Side-chain changes in a nanobody against a Dyadobacter chagasin domain protein

Target, a proteinase inhibitor I42 chagasin domain-containing protein from Dyadobacter: MKILIVVFGLLAWIGCHDESKDINLEIYEAEATWTNMLAVDGCSWHFSVASGDSTVSLLPDEASKVKIEKELGKSEDYYSFTKVRLKYSLTGAKATVPCGWGATGTFDEIKIVEIKKQ

Starting binder, a nanobody: EVQLVESGGGVVQPGGSLRLSCAASGFTGIFPVSYWYRQAAGIERELIASITSGGRTRYADSVKGRFTISRDNSENTMYLQMNSLRAEDTGLYYCVKLESKDDGSRIYIGDKHWGQGTLVTVSS

Predicted starting complex, target first:
Amino acid sequence: MKILIVVFGLLAWIGCHDESKDINLEIYEAEATWTNMLAVDGCSWHFSVASGDSTVSLLPDEASKVKIEKELGKSEDYYSFTKVRLKYSLTGAKATVPCGWGATGTFDEIKIVEIKKQ
Amino acid sequence: EVQLVESGGGVVQPGGSLRLSCAASGFTGIFPVSYWYRQAAGIERELIASITSGGRTRYADSVKGRFTISRDNSENTMYLQMNSLRAEDTGLYYCVKLESKDDGSRIYIGDKHWGQGTLVTVSS
């Protein structure tokens, strides 16, 4: 009579990724609309980007606001839609934006690489 | 030239009802949002109701539950149904519309239009 004892070593190898700086920086390129809809009880300044059959809203990080202002000028309207071509990455954080009647929108934050008015 | 013409004002007893109308003509753009404002003597104008082109409505607390903003399917006429009227509702009622413009790369508010007002008097 023989009992089969299976001994396995767990070799869960976590490679030294911190040394290689193997950062997969994904850059998206999309047509977007720089949008303010406060006047119609929507959200203040955000990007509206098509995603399949739907749209997503994105918010610039603080450094990216400088690029937006440089390309598009200052944004003081409360009902505005400006077509742009956008190159960006996700920061991994969420940001907030005021919306109508005291509401708050929470959306993915982006870092803008390039913005061009269309 | 855009024209906004209010009608339906008049004298009514407390607890009574009135329906205001605002007819728009002469516009070339769309009206993404429209308002009713009112002004009593010696007081700043008060925004009391709004309606968007998509039909979303908002009301000031002073009129919520008593007033209803609406529009017809043509979007050329906007209404304010006023129920349970009170003396403090007395004033000049204005139709206001924001008109959008499109220059090919940007949509923005080009003009804000006001009617001449229609007088509502609530008195016993």

The target site includes loop residues A39, V40, D41, D77, Y78, Y79 and W101, and strand residues S80 to K83 and K117. All structures and binding outcomes here are computed, not measured. Numbering is sequential along each chain and follows no antibody scheme. Each trial changes the parent sequence, the best binder so far.

Trial 1. The starting binder has no reliable pose, so the contacts of its CDR2 residue Y59 are unknown. Is Y59→D worth making?

Prediction: Not for binding; little difference is expected, and the parent sequence stays. The aspartate only grazes target W101, perhaps too lightly to matter.

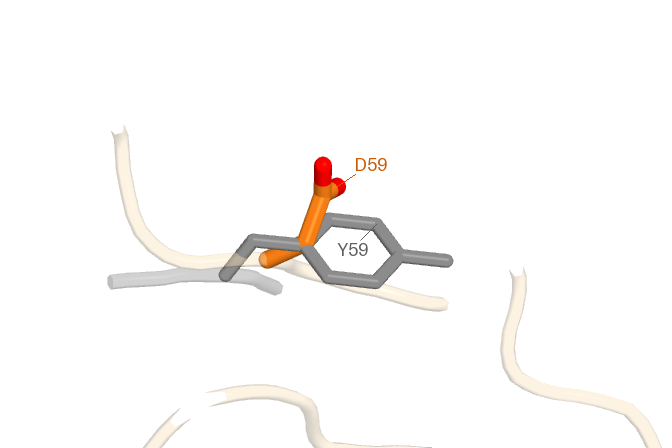
Y59→D, with the old side chain gray and the new one orange; target residues, blue in the close-ups, are too distant to appear here. Dashes in these pictures mark polar contacts in a single prediction; a bond that most other predictions lack is treated as absent in the text.

Trial 2. The binder's S105, in CDR3, likewise has no known contacts. Does S105→I do anything to binding at all?

Prediction: Yes, it is expected to weaken it, and the change is dropped. The variant cannot be placed reliably either, so no contact explains the decline.

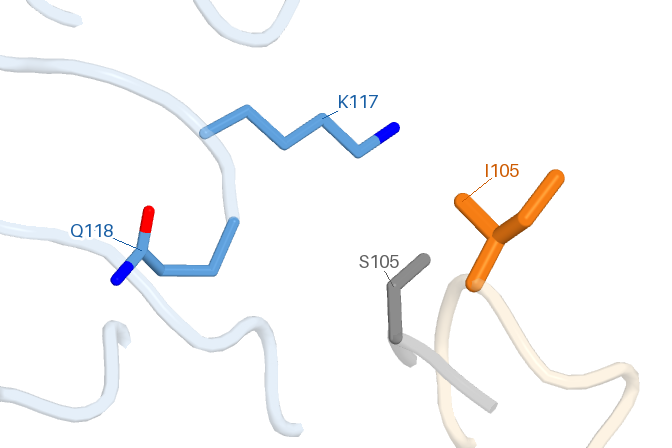
S105→I, with target K117 and Q118.

Trial 3. The binder's P32 lies in CDR1, its partners also unknown. What happens to binding when the binder carries P32→Y?

Prediction: Binding probably deteriorates, so proline stays. The pose remains uncertain and offers no explanation, though tyrosine is bulkier and restrains a loop less than proline.

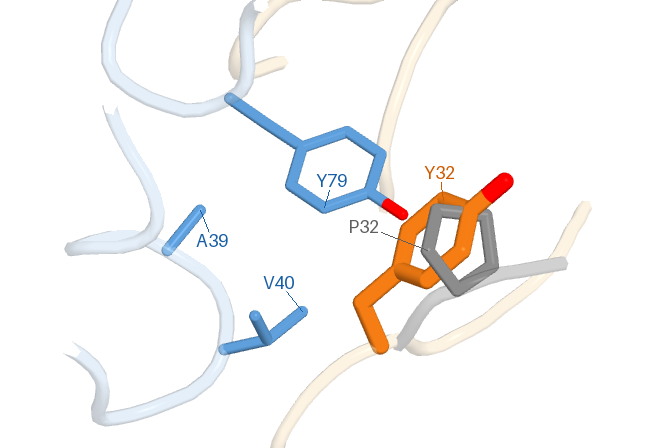
P32→Y, with target A39, V40 and Y79.

Trial 4. Next along CDR1 is V33, again without assignable contacts. Following V33→A, how does the binder compare with the parent sequence?

Prediction: It is modelled to bind better and becomes the parent sequence. A pose now emerges, with A33 lightly touching target A39 and V40. The smaller side chain may leave room for this target loop to approach.

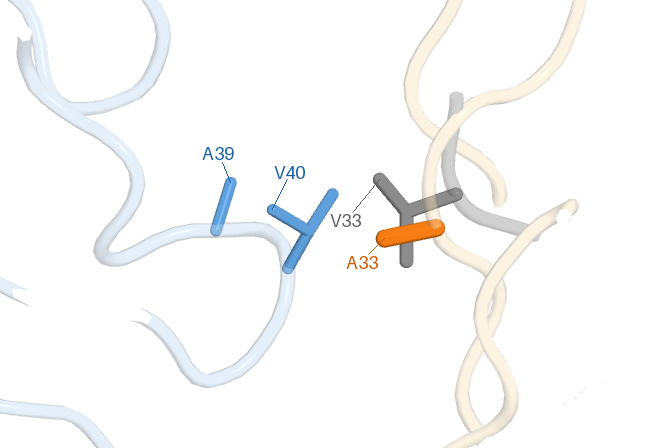
V33→A, with target A39 and V40.

Trial 5. In CDR2, S50 hydrogen-bonds to target W101. In CDR3, I107 rests against target F81 and shares a backbone hydrogen bond with it, while K112 brushes target Y78. Is S50→G + I107→L + K112→T worth making?

Prediction: Probably not; binding is predicted to fall sharply, and the set is discarded. No dependable pose remains. Glycine removes a hydroxyl and leucine shifts a branch point, but the loss cannot be assigned to any single change.

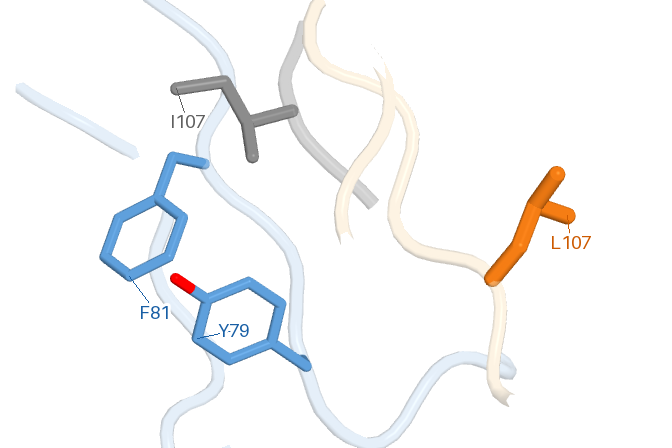
I107→L, laid onto the earlier design's pose, with target Y79 and F81.

Trial 6. S100, in CDR3, makes marginal contact with target Y79. Does S100→A affect binding at all?

Prediction: Not really; it is computed to be neutral and is not kept. A100 and binder I107 now pack against target Y79, the I107 backbone hydrogen-bonds to target S80, and binder I109 meets target D77. However, binder R106 loses its salt bridge to that aspartate, which may cancel the gains.

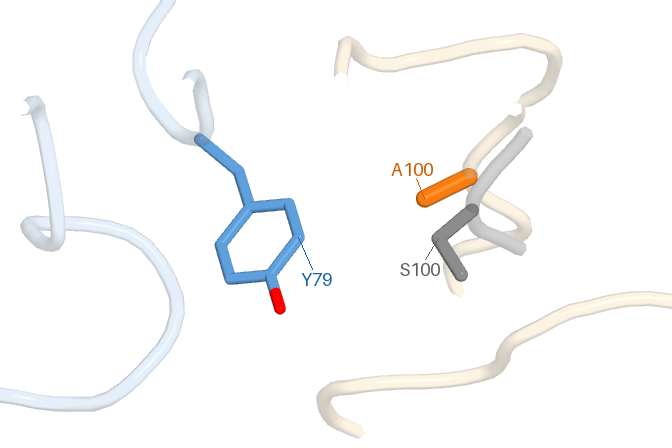
S100→A, with target Y79.

Trial 7. R106, in CDR3, forms a salt bridge with target D77 and lies against target T82. What happens to binding with R106→K?

Prediction: Binding probably weakens, so arginine stays. Lysine keeps the salt bridge but loses the packing, which suggests that arginine's reach and broad, flat tip matter as well as its charge.

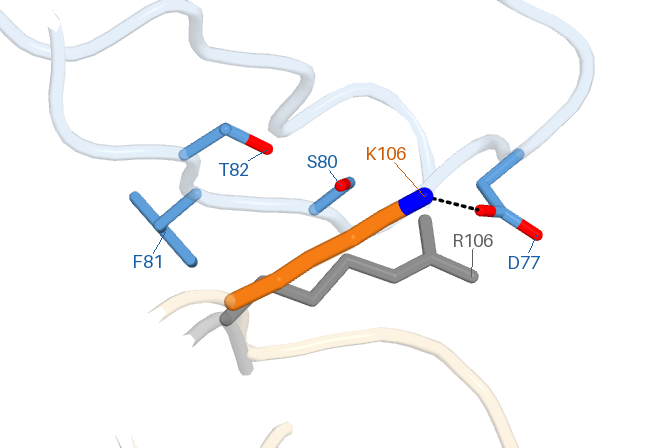
R106→K, with target D77, S80, F81 and T82.

Trial 8. The binder's Y59 grazes target W101. In CDR3, Y108 skims target D77, Y79 and S80, and G110 has no consistent partner. Following Y59→D + Y108→F + G110→K, how does the binder compare with the parent sequence?

Prediction: It is expected to bind better, and all three changes carry forward. D59 still grazes target W101, F108 skims only target D77 and Y79, and K110 finds no lasting contact. Binder I107 gains packing against target Y79, while binder I109 loses its backbone hydrogen bond with that residue. These shifts do not clearly explain the gain. Y59→D alone is neutral in the starting binder, and no change is isolated here.

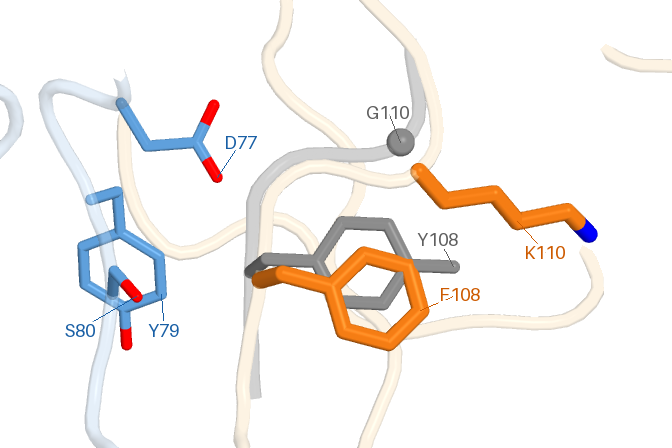
Y108→F + G110→K, with target D77, Y79 and S80.

Trial 9. Within CDR3, G104 has no persistent target contact, I109 sits against target Y78 and Y79, and K112 brushes target Y78. Is G104→A + I109→W + K112→M worth making?

Prediction: Probably not; a large loss of binding is predicted, and the parent sequence stands. The pose becomes unreliable. Tryptophan may crowd the target tyrosines, although the other changes could contribute.

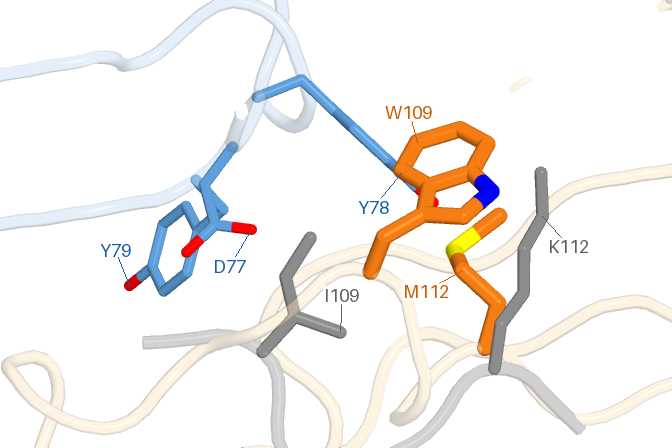
I109→W + K112→M, laid onto the earlier design's pose, with target D77, Y78 and Y79.

Trial 10. The binder's I109 thus still lies against target Y78 and Y79. Does I109→F alone do anything to binding?

Prediction: Yes, it is expected to weaken it greatly, so isoleucine stays. F109 packs against target Y78 and regains the backbone hydrogen bond with target Y79, but no longer packs against it. Binder S50 also loses its hydrogen bond to target W101. A flat ring seems to fit here less well than a compact, branched side chain.

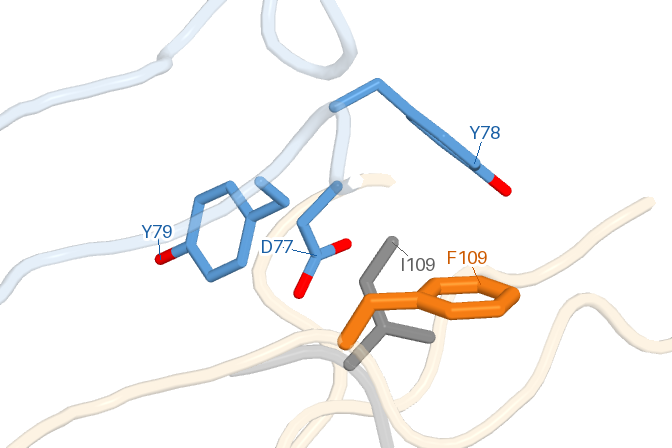
I109→F, with target D77, Y78 and Y79.

Trial 11. In the parent sequence, S50 of CDR2 hydrogen-bonds to target W101. What happens to binding when the binder carries S50→M?

Prediction: Binding probably improves, and methionine joins the parent sequence. M50 gives up the hydrogen bond and settles against target V40 and D41, while binder L98 gains packing with target Y79. The longer, nonpolar side chain plausibly fills space beside the target loop, outweighing the lost bond.

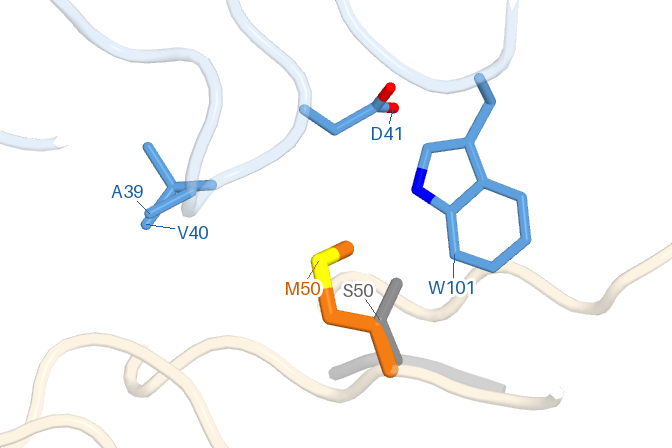
S50→M, with target A39, V40, D41 and W101.

Trial 12. P32 of CDR1 rests against target Y79 in the current pose. Following P32→A, how does the binder compare with the parent sequence?

Prediction: It is modelled to bind worse and is set aside. A32 still packs against target Y79, and binder R56 gains a hydrogen bond to the backbone of target V40. But binder I107 loses its backbone hydrogen bond to target S80, and binder I109 its packing with target D77. Since tyrosine also fares worse here, proline's rigid shape may help seat the neighboring CDR3.

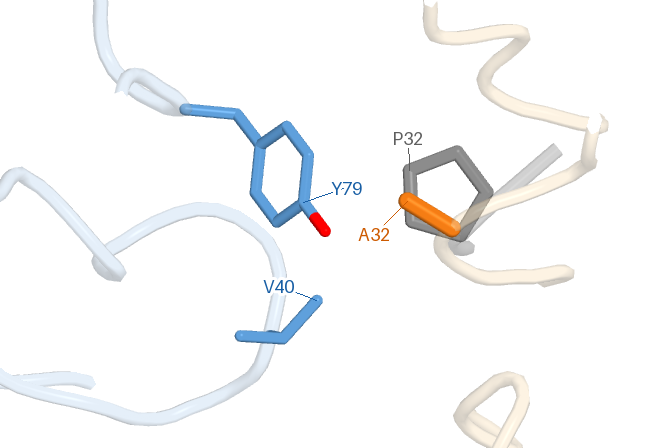
P32→A, with target V40 and Y79.

Trial 13. The binder's S105 now just reaches target T82, K83 and K117. Is S105→F worth making?

Prediction: Not for binding; no real difference is expected, and serine stays. F105 packs against target T82 and K117, but covering these polar side chains with a ring apparently earns little.

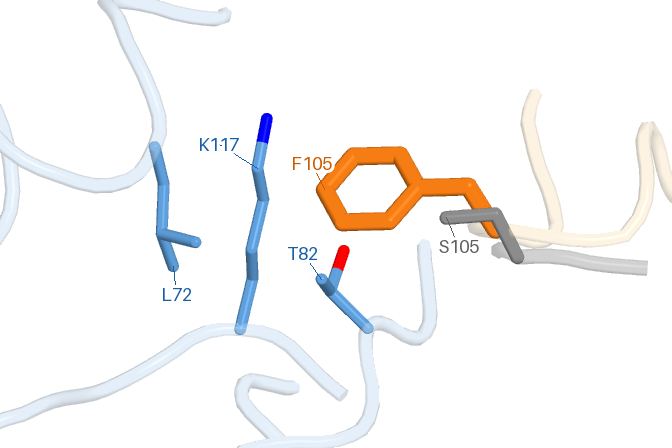
S105→F, with target L72, T82 and K117.

Trial 14. T52, in CDR2, leans on target V40. Does T52→M do anything to binding?

Prediction: Not really; it is computed to be neutral and is not adopted. M52 keeps that contact, and binder M50 and A60 gain packing with target W101, while binder R56 stops packing against target D41. The gains and loss may balance.

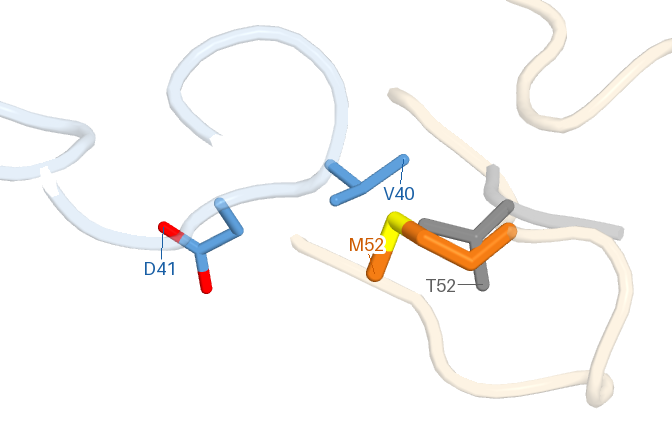
T52→M, with target V40 and D41.

Trial 15. The binder's S105 skims target T82, K83 and K117. Its R106 forms a salt bridge with target D77 and packs against target T82, near the like charge of target K117. Its I109 lies against target D77, Y78 and Y79. What happens to binding with S105→T + R106→S + I109→R?

Prediction: Binding probably deteriorates severely, and none of the changes is kept. The binder can no longer be placed with confidence. Removing the salt bridge and putting a charge at a packing position are both plausible causes, which this trial cannot separate.

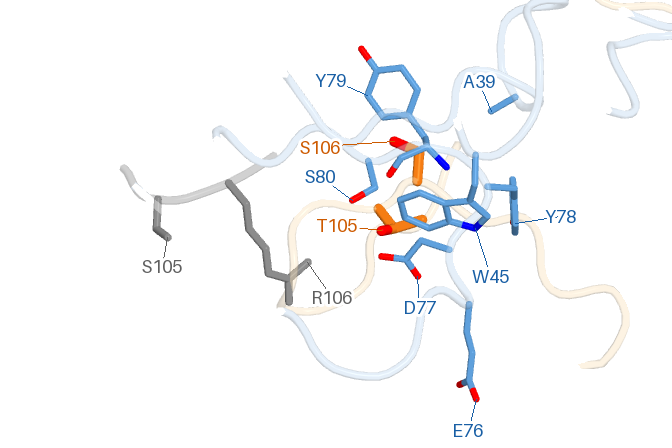
S105→T + R106→S, laid onto the earlier design's pose, with target residues including D77, Y78, Y79 and S80.

Trial 16. The binder's I109 remains in contact with target D77, Y78 and Y79. Following I109→Y, how does the binder compare with the parent sequence?

Prediction: It is expected to bind far worse, so isoleucine stays. Y109 packs against target D77 and Y78 but, like phenylalanine, trades packing with target Y79 for a backbone hydrogen bond. Binder R56 gains a hydrogen bond to the target V40 backbone, while the binder I107 backbone loses its bond to target S80. Again, an aromatic ring seems to fit poorly.

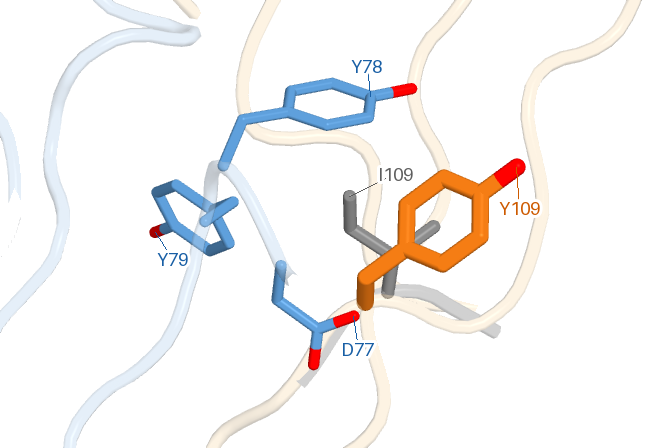
I109→Y, with target D77, Y78 and Y79.

Trial 17. The binder's S105 still has only glancing contact with target T82, K83 and K117. Is S105→E worth making?

Prediction: Not for binding, which is expected to stay level; the parent sequence is retained. E105 forms a salt bridge with target K117, but the cost of drawing both charges away from water may offset their attraction.

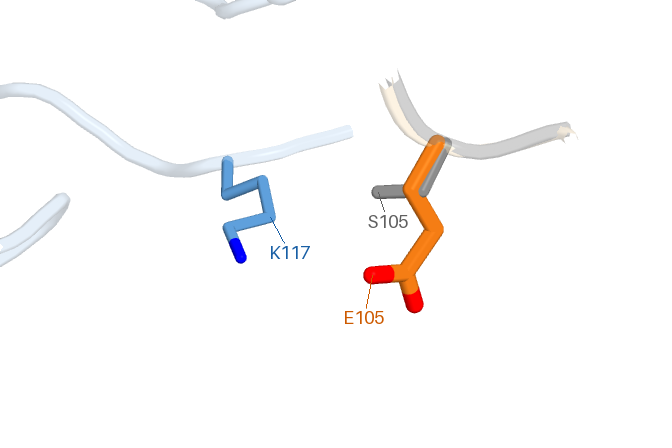
S105→E, with target K117.

The best design in the series comes from trial 11 and carries V33→A + S50→M + Y59→D + Y108→F + G110→K. Its interface is confidently modelled, and it is predicted to bind far better than the start.

Its sequence: EVQLVESGGGVVQPGGSLRLSCAASGFTGIFPASYWYRQAAGIERELIAMITSGGRTRDADSVKGRFTISRDNSENTMYLQMNSLRAEDTGLYYCVKLESKDDGSRIFIKDKHWGQGTLVTVSS

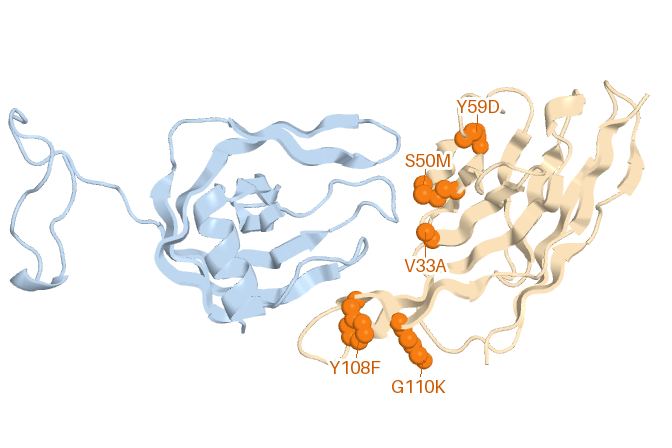
The final complex, with the target pale blue, the binder pale orange and side chains that differ from the start as orange spheres.

Along target D77 to T82, the predictions favor aliphatic packing and backbone hydrogen bonds. Binder I109 covers target D77, Y78 and Y79, while binder I107 packs against target Y79 and F81 and bonds through its backbone to target S80 and F81. Binder P32, L98 and S100 also gather around target Y79. Arginine is favored at binder position 106, where it pairs with target D77 and reaches target T82.

Around target A39 to D41, they favor a small alanine at binder position 33 and a longer, nonpolar methionine at 50. Binder Y35 hydrogen-bonds to the target A39 backbone, T52 rests on target V40, R56 and R58 form salt bridges with target D41, and framework L47 joins R58 against target W101. Of these supporting residues, only T52 is varied, and methionine does about as well there.

The predictions argue against aromatic rings at binder position 109, lysine at 106, and alanine or tyrosine in place of P32. Binder position 105 offers little: isoleucine fares worse in the starting binder, and phenylalanine and glutamate later add contacts with no predicted gain in binding.